# Reading an antibody interface on an archaeal exosome protein

A glutamate in an acidic loop of the target, an exosome protein from Caldiarchaeum subterraneum, is ringed by hydrogen bonds from the starting antibody Fv. Nothing here is measured: structures and outcomes alike come from computer prediction.

Target: MLKLVKLTCRTHVYSTENIEKVKKAVKNILGENILPSSKTSLTGHFGDNITVLEYVGENPDQVGEIFKRVVARVGMSVVGVEERGGGGGKLHIRLDKQKAYLGEVAAEDIDPIKLEFTYVGDWREALKWQSIT

Starting antibody: VH: EVQLVESGGGLVQPGRSLKLSCLASGSTISKSGMKWIRQAPGKGLEWVASISLSGSKTYYADTVKGRFTISRDNARNTLYLQMTSLRSEDTALYYCAAPLYQVWFEPGYFWGPGTVVTVSS VL: EIVLTQSPTTMAASPGEKVTLNCLASSSVEYVTWYQQKSGASPKLWIYGTSNLASGVPNRFSGSGSGTSYSLAISSMEAEDVATYYCLHVNFRGKLTFGAGTKLELK

Modelled complex:
């Protein structure tokens, strides 16, 4: 039985970007209610002034709902599966940051919003939630 | 699991054009972004171009910008590099590369055996 | 505009010796990736996310570092470790920045 128990979301804000627009892009993916429990990490110099936004969700009902909603849009074919022994692991999804600002959930791997879901059980059960496209 | 095979290399004169192909097998390239990387004889590795998994974002090394075009045909499971205005410094073994895993960190890439491009009079 | 500077350019080690290869970034980066390339072969993923060994990599290898300073270490040199090792950084535009490589030789 598949259960999503944790979500870590991370994305970069480059010096040429408006941080509030990037925060809105993340909010469009995660929903309004998960934001308050998130940590925002400030990273030091990376040559350019780059801010790393990080959000952490640990409510399984909220995390599971986000996962199902995202997979319904992008499908399981773009989900990276990192299995660990003992019936669990991590599921990785990368989403288009710019399209997320516009309300669209689309897979993209350059300059993404990165999602890492920690799961227990059989990840193959998630196939029932994917969109057929 | 995924195997990559580059083709289309050869000997060409400066100023000419060449189109490289990279055919993937064992899995579809639509699952990930792809890259072209080259290695000149006796030299290190040099990134050439990247294309995102959707194909909507492309980026190029300054040394090739304006001359090279990366593209993909997901239905044919193929990555391309269109090279124009070739120069002697473009002589190299050209690799295509795909991510080995979809993991949290930008992972490593698995690589094809490469195709040789020689630009010489 | 990240530049990775690897040192030393060439290194020789006897069997059993400890080996340390360095990768210095011109500005702070989140992590580096290491590749092993044997003569005549394609590069192979060796260490990702600074310290995670790729599948099949012997436990005598380790990676460490943060900020601008990163290293790959071999606790006990073996003949099969002869190769060129590259460090790599990937930026937000999917640009791969490689170091120039360190050639590790036996003896």
């Amino acid at each position: 039985m598949l259960k999503l128990v944790k979500l870590t979301c991370r994305t970069h804000v480059y010096s040429t970007e408006n941080i509030e627009k990037v925060k809105k892009a993340v909010k469009n993916i995660l929903g309004e209610n998960i934001l308050p429990s998130s940590k925002t990490s400030l990273t030091g110099h990376f040559g350019d002034n780059i801010t790393v936004l990080e959000y952490v969700g640990e409510n399984p009902d909220q995390v599971g709902e986000i996962f199902k909603r995202v997979v319904a849009r992008v499908g399981m074919s773009v989900v990276g599966v990192e299995e660990r022994g003992g019936g669990g692991g991590k599921l990785h999804i990368r989403l288009d940051k710019q399209k997320a600002y516009l309300g669209e959930v689309a897979a993209e791997d350059i300059d993404p919003i990165k999602l890492e879901f920690t799961y227990v059980g059989d990840w193959r059960e998630a196939l029932k939630w994917q969109s057929i496209t | 699991e995924v195997q990559l095979v580059e083709s289309g290399g050869g000997l060409v004169q400066p100023g000419r054009s060449l189109k490289l192909s990279c055919l993937a097998s064992g899995s579809t390239i639509s699952k990930s972004g792809m890259k072209w990387i080259r290695q000149a004889p006796g030299k290190g590795l040099e990134w050439v171009a990247s294309i995102s998994l959707s194909g909507s974002k492309t980026y190029y090394a300054d040394t090739v910008k304006g001359r090279f075009t990366i593209s993909r045909d997901n239905a044919r499971n193929t990555l391309y590099l269109q090279m124009t205005s070739l120069r002697s410094e473009d002589t190299a073994l050209y690799y295509c590369a795909a991510p080995l895993y979809q993991v949290w960190f930008e992972p490593g890439y698995f690589w094809g055996p490469g195709t040789v491009v020689t630009v010489s009079s | 505009e990240i530049v990775l500077t690897q040192s030393p350019t060439t290194m020789a080690a006897s069997p059993g010796e400890k080996v340390t290869l360095n990768c210095l970034a011109s500005s702070s980066v989140e992590y580096v990736t290491w590749y092993q390339q044997k003569s005549g072969a394609s590069p192979k993923l060796w260490i990702y996310g600074t310290s995670n060994l790729a599948s099949g990599v012997p436990n005598r290898f380790s990676g460490s570092g943060s900020g601008t300073s990163y290293s790959l270490a071999i606790s006990s040199m073996e003949a099969e470790d002869v190769a060129t090792y590259y460090c790599l950084h990937v930026n937000f535009r999917g640009k791969l920045t490689f170091g120039a490589g360190t050639k590790l030789e036996l003896k």

That glutamate is Glu108, with numbering sequential along each chain. Antibody residues are marked heavy-chain or light-chain, and the rest are the target's. Heavy-chain positions 31–33 lie in CDR-H1, 52–59 in CDR-H2 and 99–106 in CDR-H3. Light-chain positions 28–30 lie in CDR-L1 and 91–97 in CDR-L3. Each design modifies the current lead, initially the starting antibody.

## Heavy-chain G33R + light-chain F92R

If we make these changes, do we lose predicted affinity? Yes, it falls sharply, and the starting antibody stays the lead.

In the lead, heavy-chain Gly33 hydrogen-bonds to Asp109 through its backbone, while light-chain Phe92 rests on Tyr14 and pairs backbones with Asp111. The variant cannot be placed reliably. Arginine may crowd either site.

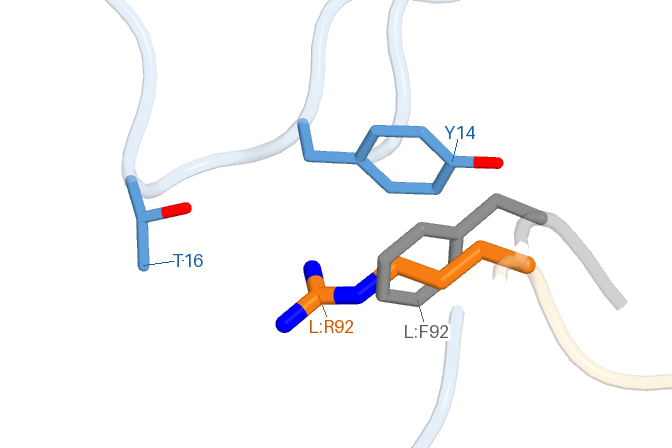
Light-chain F92R near Tyr14 and Thr16, with the old side chain gray, the new orange and target residues blue. Only one of the repeated predictions is pictured each time, with dashes for its possible hydrogen bonds; the text follows the consensus of the predictions, so the two can differ.

## Heavy-chain K31T + L53R + Q102E

With these changes, would predicted binding get stronger? No, it would weaken.

Originally, heavy-chain Lys31 touches Ser77, heavy-chain Leu53 lies against Ala107 and Glu108, and heavy-chain Gln102 grazes Val78. No dependable pose emerges, so contacts cannot explain the decline.

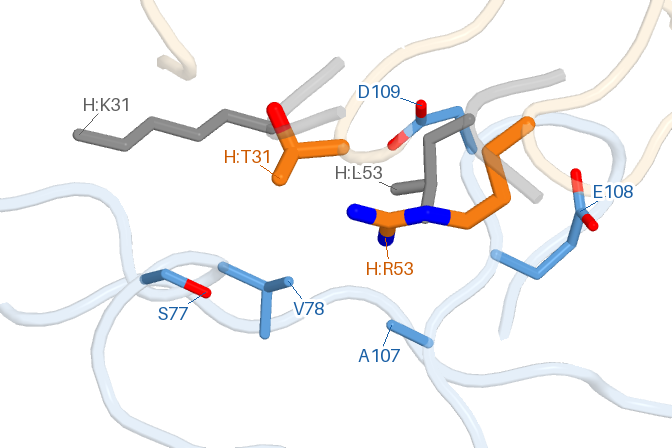
Heavy-chain L53R and K31T near Ser77, Ala107 and Glu108.

## Heavy-chain G33P + L53F + light-chain S28T

What would you anticipate for modelled binding here? A decline.

Heavy-chain Pro33 touches Asp109 but, lacking an amide hydrogen, cannot donate glycine's bond. Heavy-chain Phe53 loses leucine's backbone bonds to Glu108 and Asp109, and the pose shifts. Light-chain position 28 stays peripheral. A loosened hold on the acidic loop seems the likely cost.

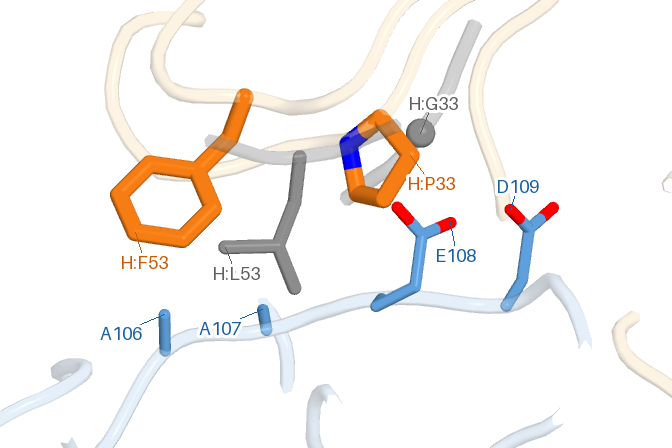
Heavy-chain L53F and G33P near Ala107 and Asp109, with the old binder laid onto the new pose.

## Heavy-chain Q102R + light-chain F92D

Does this variant lose or gain predicted affinity? It gains, and becomes the lead.

Heavy-chain Arg102 turns a glancing contact into packing and a hydrogen bond with Val78. Light-chain Asp92 keeps the Asp111 backbone pairing, contacts His12 and Pro112, and forms a salt bridge with Lys114. Light-chain Arg93 takes over Tyr14. Either change could be responsible.

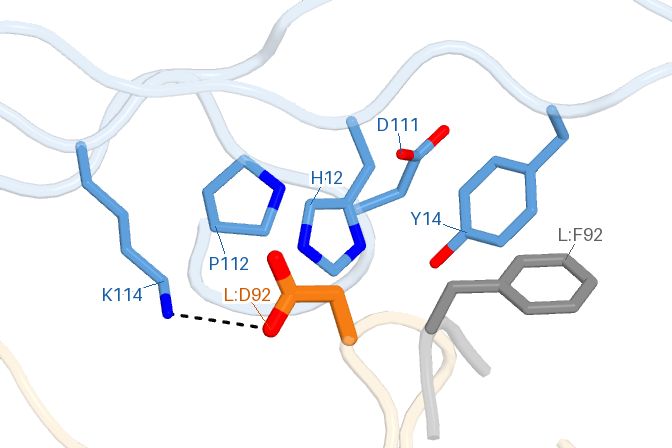
Light-chain F92D beside His12, Tyr14 and Lys114.

## Heavy-chain S52F + light-chain E30T

Is this design predicted to bind more tightly than the current lead? No, far more weakly.

The changes remove hydrogen-bonding side chains: heavy-chain Ser52 at Glu108 and light-chain Glu30 at His12. The resulting pose is uncertain, but phenylalanine may not fit serine's place beside Ile110.

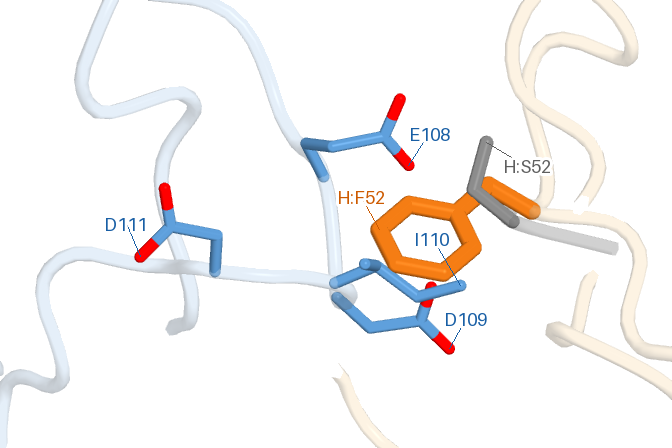
Heavy-chain S52F near Glu108 and Ile110, with the variant laid onto the earlier pose.

## Heavy-chain P99A + R102G + W104M

Do these substitutions cost predicted affinity? No, it is roughly kept, and the lead stands.

Heavy-chain Trp104 spans the strand residues Thr8, Arg10, Lys114 and Glu116, whereas methionine only brushes Gly80 and His92. Heavy-chain Gly102 gives up Val78, which heavy-chain Lys31 picks up. Heavy-chain position 99 makes no lasting contact either way. The contacts do not explain this tolerance.

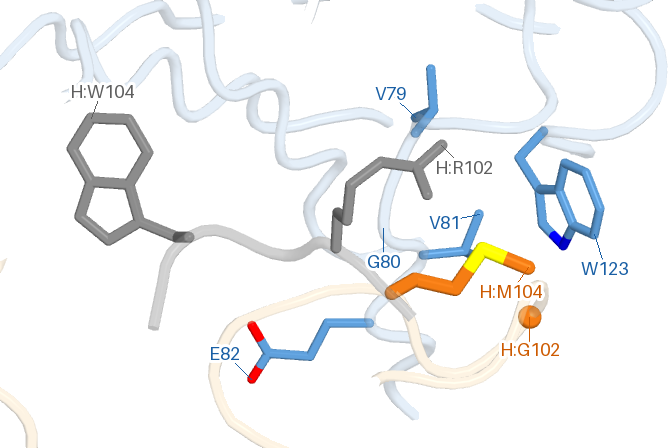
Heavy-chain W104M and R102G near Gly80 and Val81, with the old binder laid onto the new pose.

## Heavy-chain S32Y + W104M

Would this pair strengthen computed binding? No, it would stay about the same, leaving the lead in place.

Heavy-chain Met104 now covers tryptophan's patch, though without its backbone bonds. Heavy-chain Tyr32, like serine, only skims Asp109. Apparently the patch does not require an aromatic ring.

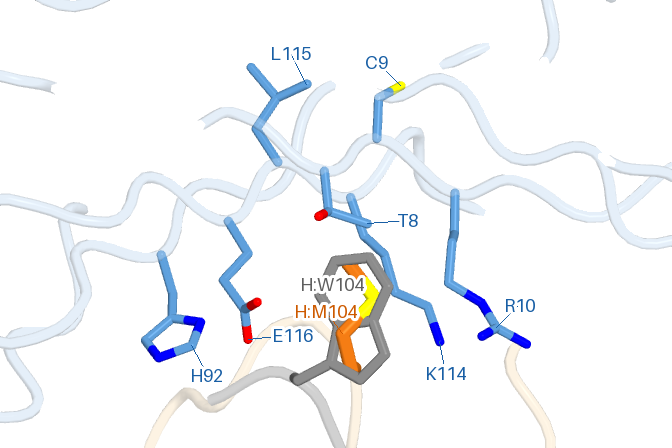
Heavy-chain W104M against Thr8, Arg10, Lys114 and Glu116.

## Heavy-chain S52R + light-chain D92S

If you tried these, how would you expect predicted binding to respond? With a decline.

Heavy-chain Arg52 forms salt bridges with Asp96 and Glu108, but the pose shifts. Heavy-chain Lys57 loses Asp96, and neighboring bonds to Glu108 and Asp109 break. Light-chain Ser92 trades the Lys114 bridge for hydrogen bonds to His12 and Tyr14. The new contacts seem not to repay those displaced.

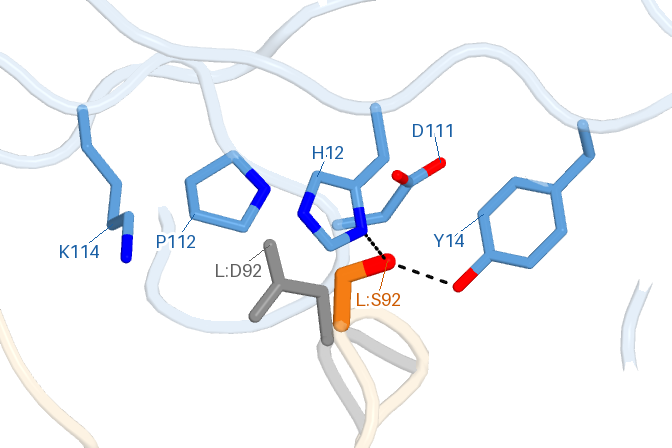
Light-chain D92S beside His12, Tyr14 and Lys114.

## Heavy-chain S52T + F105H

Could you tell me whether predicted affinity rises or falls? It falls.

Heavy-chain Thr52 sits against Glu108 and Ile110 without serine's hydrogen bond, and the same neighboring bonds break as with arginine. Heavy-chain His105 adds a backbone bond to Arg94, which phenylalanine hardly reaches. Even an extra methyl may crowd heavy-chain position 52.

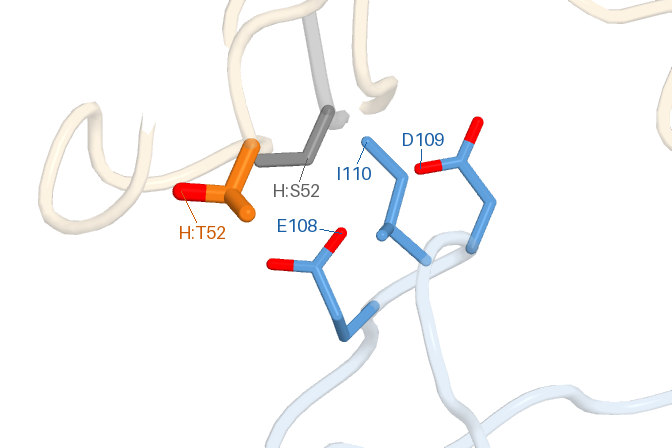
Heavy-chain S52T beside Glu108 and Ile110.

## Heavy-chain L53D + V103I + light-chain D92I

Does the modelled complex hold more tightly with these changes? No, binding is much weaker.

No trustworthy pose remains. Heavy-chain Asp53 could repel Glu108 and Asp109, and light-chain Ile92 cannot form the Lys114 salt bridge. The effect of enlarging heavy-chain Val103, next to His92, is unknown.

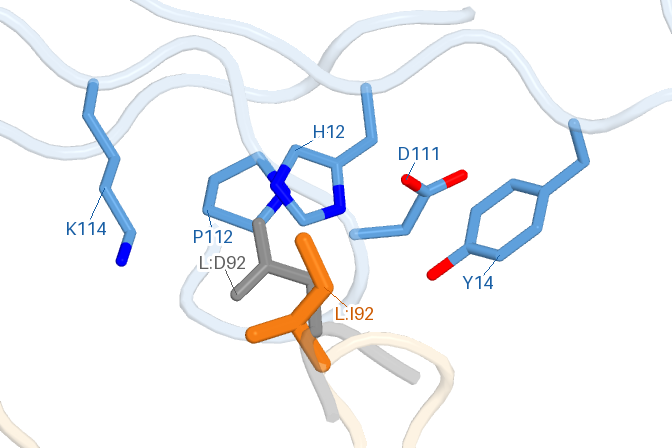
Light-chain D92I near Asp111, Pro112 and Lys114.

## Heavy-chain R102L + light-chain E30W

If we make this pair, do we lose predicted affinity? Yes, it drops.

Heavy-chain Leu102 lets go of Val78. Light-chain Trp30 swaps the His12 hydrogen bond for packing on His12, Phe46 and Val52. Heavy-chain Glu106 also loses its salt bridge with Arg94. Added hydrophobic surface apparently fails to replace these polar contacts.

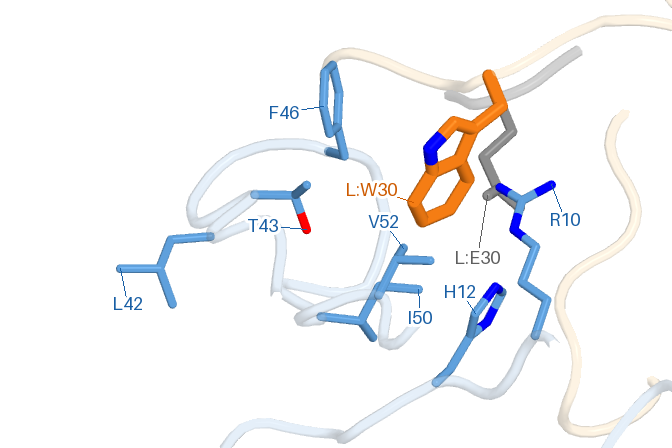
Light-chain E30W among His12, Phe46 and Val52.

## Heavy-chain L53I + V103F + light-chain N91D

Would these changes make predicted binding stronger? Yes, and this design becomes the lead.

Heavy-chain Ile53 keeps leucine's backbone bonds and adds packing on Asp109. Heavy-chain Phe103 retains the backbone bond to Arg94. Light-chain Asp91, unlike asparagine, engages His45, as does light-chain Ile2. This new foothold may contribute, though no change is tested alone.

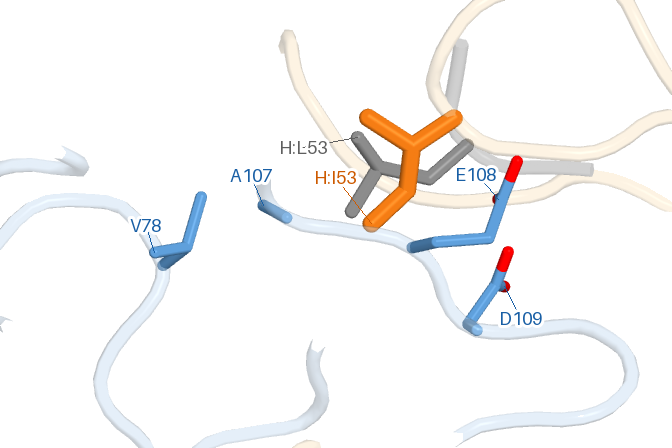
Heavy-chain L53I along Ala107, Glu108 and Asp109.

## Heavy-chain F103I + light-chain T97D

What outcome would you anticipate for computed binding? A decline.

Heavy-chain Ile103 loses the backbone bond to Arg94, and light-chain Asp97 loses threonine's hydrogen bond to His45. Neither finds a stable replacement, so either loss could matter.

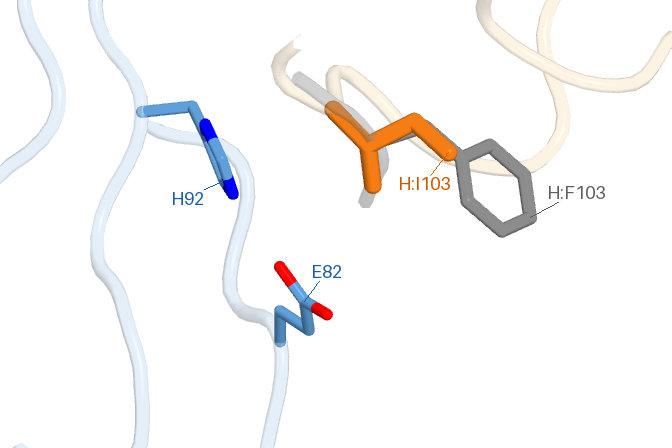
Heavy-chain F103I near Glu82 and His92.

## Heavy-chain I53A + S56N

Relative to the current lead, is predicted affinity lost or gained? It is gained, making this the lead.

Heavy-chain Ala53 keeps only its backbone bond to Glu108, heavy-chain Asn56 loses serine's faint touch there, and nearby serines release that glutamate. However, heavy-chain Arg102 gains Val78 packing and a salt bridge with Asp109. The smaller alanine may let CDR-H3 settle closer.

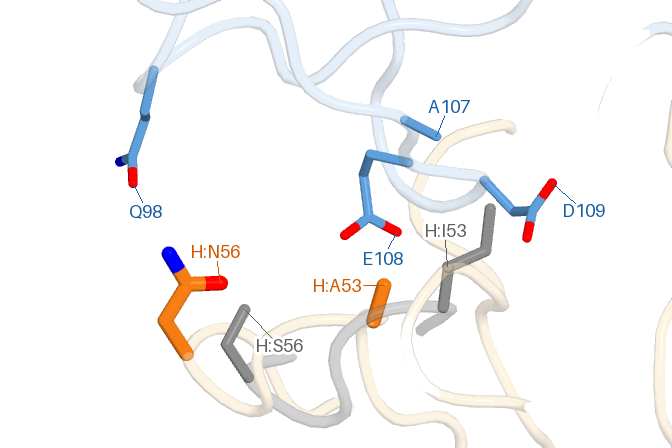
Heavy-chain I53A and S56N near Ala107, Glu108 and Asp109.

## Heavy-chain P99V + W104R

Is this variant predicted to bind more tightly? Yes, and it takes the lead.

Heavy-chain Val99 packs against Asp109, which proline only grazes. Heavy-chain Arg104 exchanges tryptophan's broad packing for a salt bridge with Glu116, despite the like charge of nearby Lys90. Charge pairing may suit this polar patch, but valine could equally explain the gain.

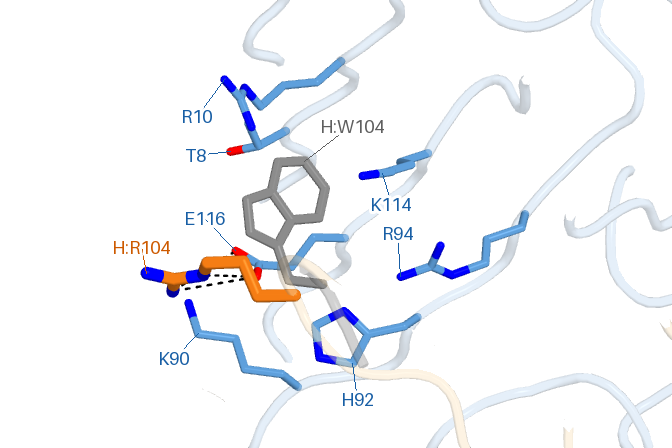
Heavy-chain W104R near Lys90, Lys114 and Glu116.

## Heavy-chain Y59T + R102T

Do these threonines cost predicted affinity? Yes, a great deal.

Heavy-chain Thr59 no longer reaches Ile110 as tyrosine does. Heavy-chain Thr102 loses the Asp109 bridge and packing on Val78 and Arg94. Backbone bonds to Glu108, Arg94 and Lys114 also disappear. An earlier design tolerates glycine at heavy-chain position 102, so the damage may come from losing tyrosine or arginine's newer role.

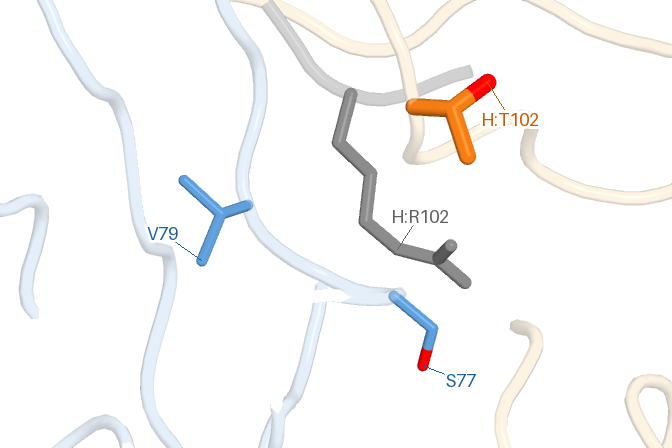
Heavy-chain R102T near Ser77 and Val79, with the old binder laid onto the new pose.

## Heavy-chain A53I + N56S

Would restoring these residues strengthen predicted binding? No, it would weaken.

Heavy-chain Ile53 regains Asp109, and heavy-chain Ser56 and neighboring serines bond to Glu108. Yet heavy-chain Val99 loses Asp109, heavy-chain Arg102 loses Val78, and heavy-chain Lys31 loses Val74. This again suggests that a tighter CDR-H2 grip comes at other loops' expense.

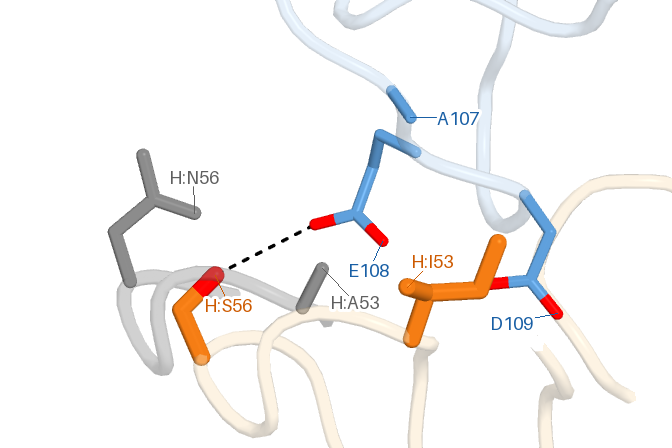
Heavy-chain A53I and N56S beside Glu108 and Asp109.

## What this target wants

The best design carries heavy-chain L53A + S56N + P99V + Q102R + V103F + W104R and light-chain N91D + F92D. It is predicted to bind far better than the starting antibody, with a confidently modelled interface.

Final antibody: VH: EVQLVESGGGLVQPGRSLKLSCLASGSTISKSGMKWIRQAPGKGLEWVASISASGNKTYYADTVKGRFTISRDNARNTLYLQMTSLRSEDTALYYCAAVLYRFRFEPGYFWGPGTVVTVSS VL: EIVLTQSPTTMAASPGEKVTLNCLASSSVEYVTWYQQKSGASPKLWIYGTSNLASGVPNRFSGSGSGTSYSLAISSMEAEDVATYYCLHVDDRGKLTFGAGTKLELK

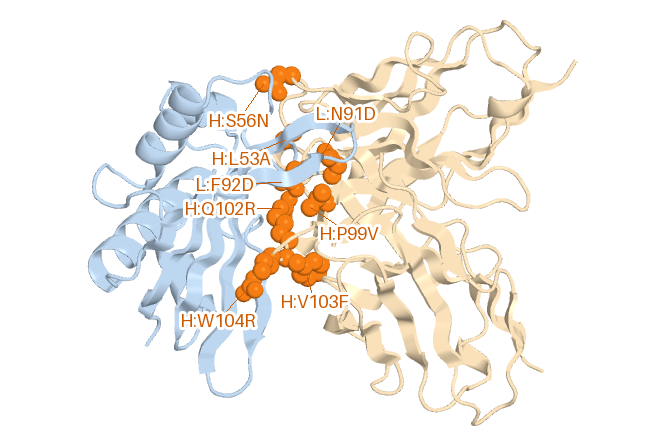
The final complex, with the target pale blue, the binder pale orange and side chains that differ from the start as orange spheres.

Since changes come in groups, individual preferences are inferences. Around Glu108, Asp109 and Ile110, the predictions favor small residues at heavy-chain Gly33, Ser52 and Ala53, with heavy-chain Tyr59 and Val99 supplying packing. They also favor complementary charges: heavy-chain Arg102 at Asp109, heavy-chain Arg104 at Glu116, light-chain Asp92 at Lys114 and light-chain Glu30 at Arg10. Heavy-chain Phe103 holds Arg94 through its backbone, while light-chain Asp91 and Thr97 offer small polar side chains to His45.

The predictions disfavor enlarging heavy-chain positions 33 and 52, putting a charge or ring at heavy-chain position 53, and shortening heavy-chain Tyr59 and Arg102 together. Extra bonds to Glu108 appear not to pay when they cost contacts elsewhere.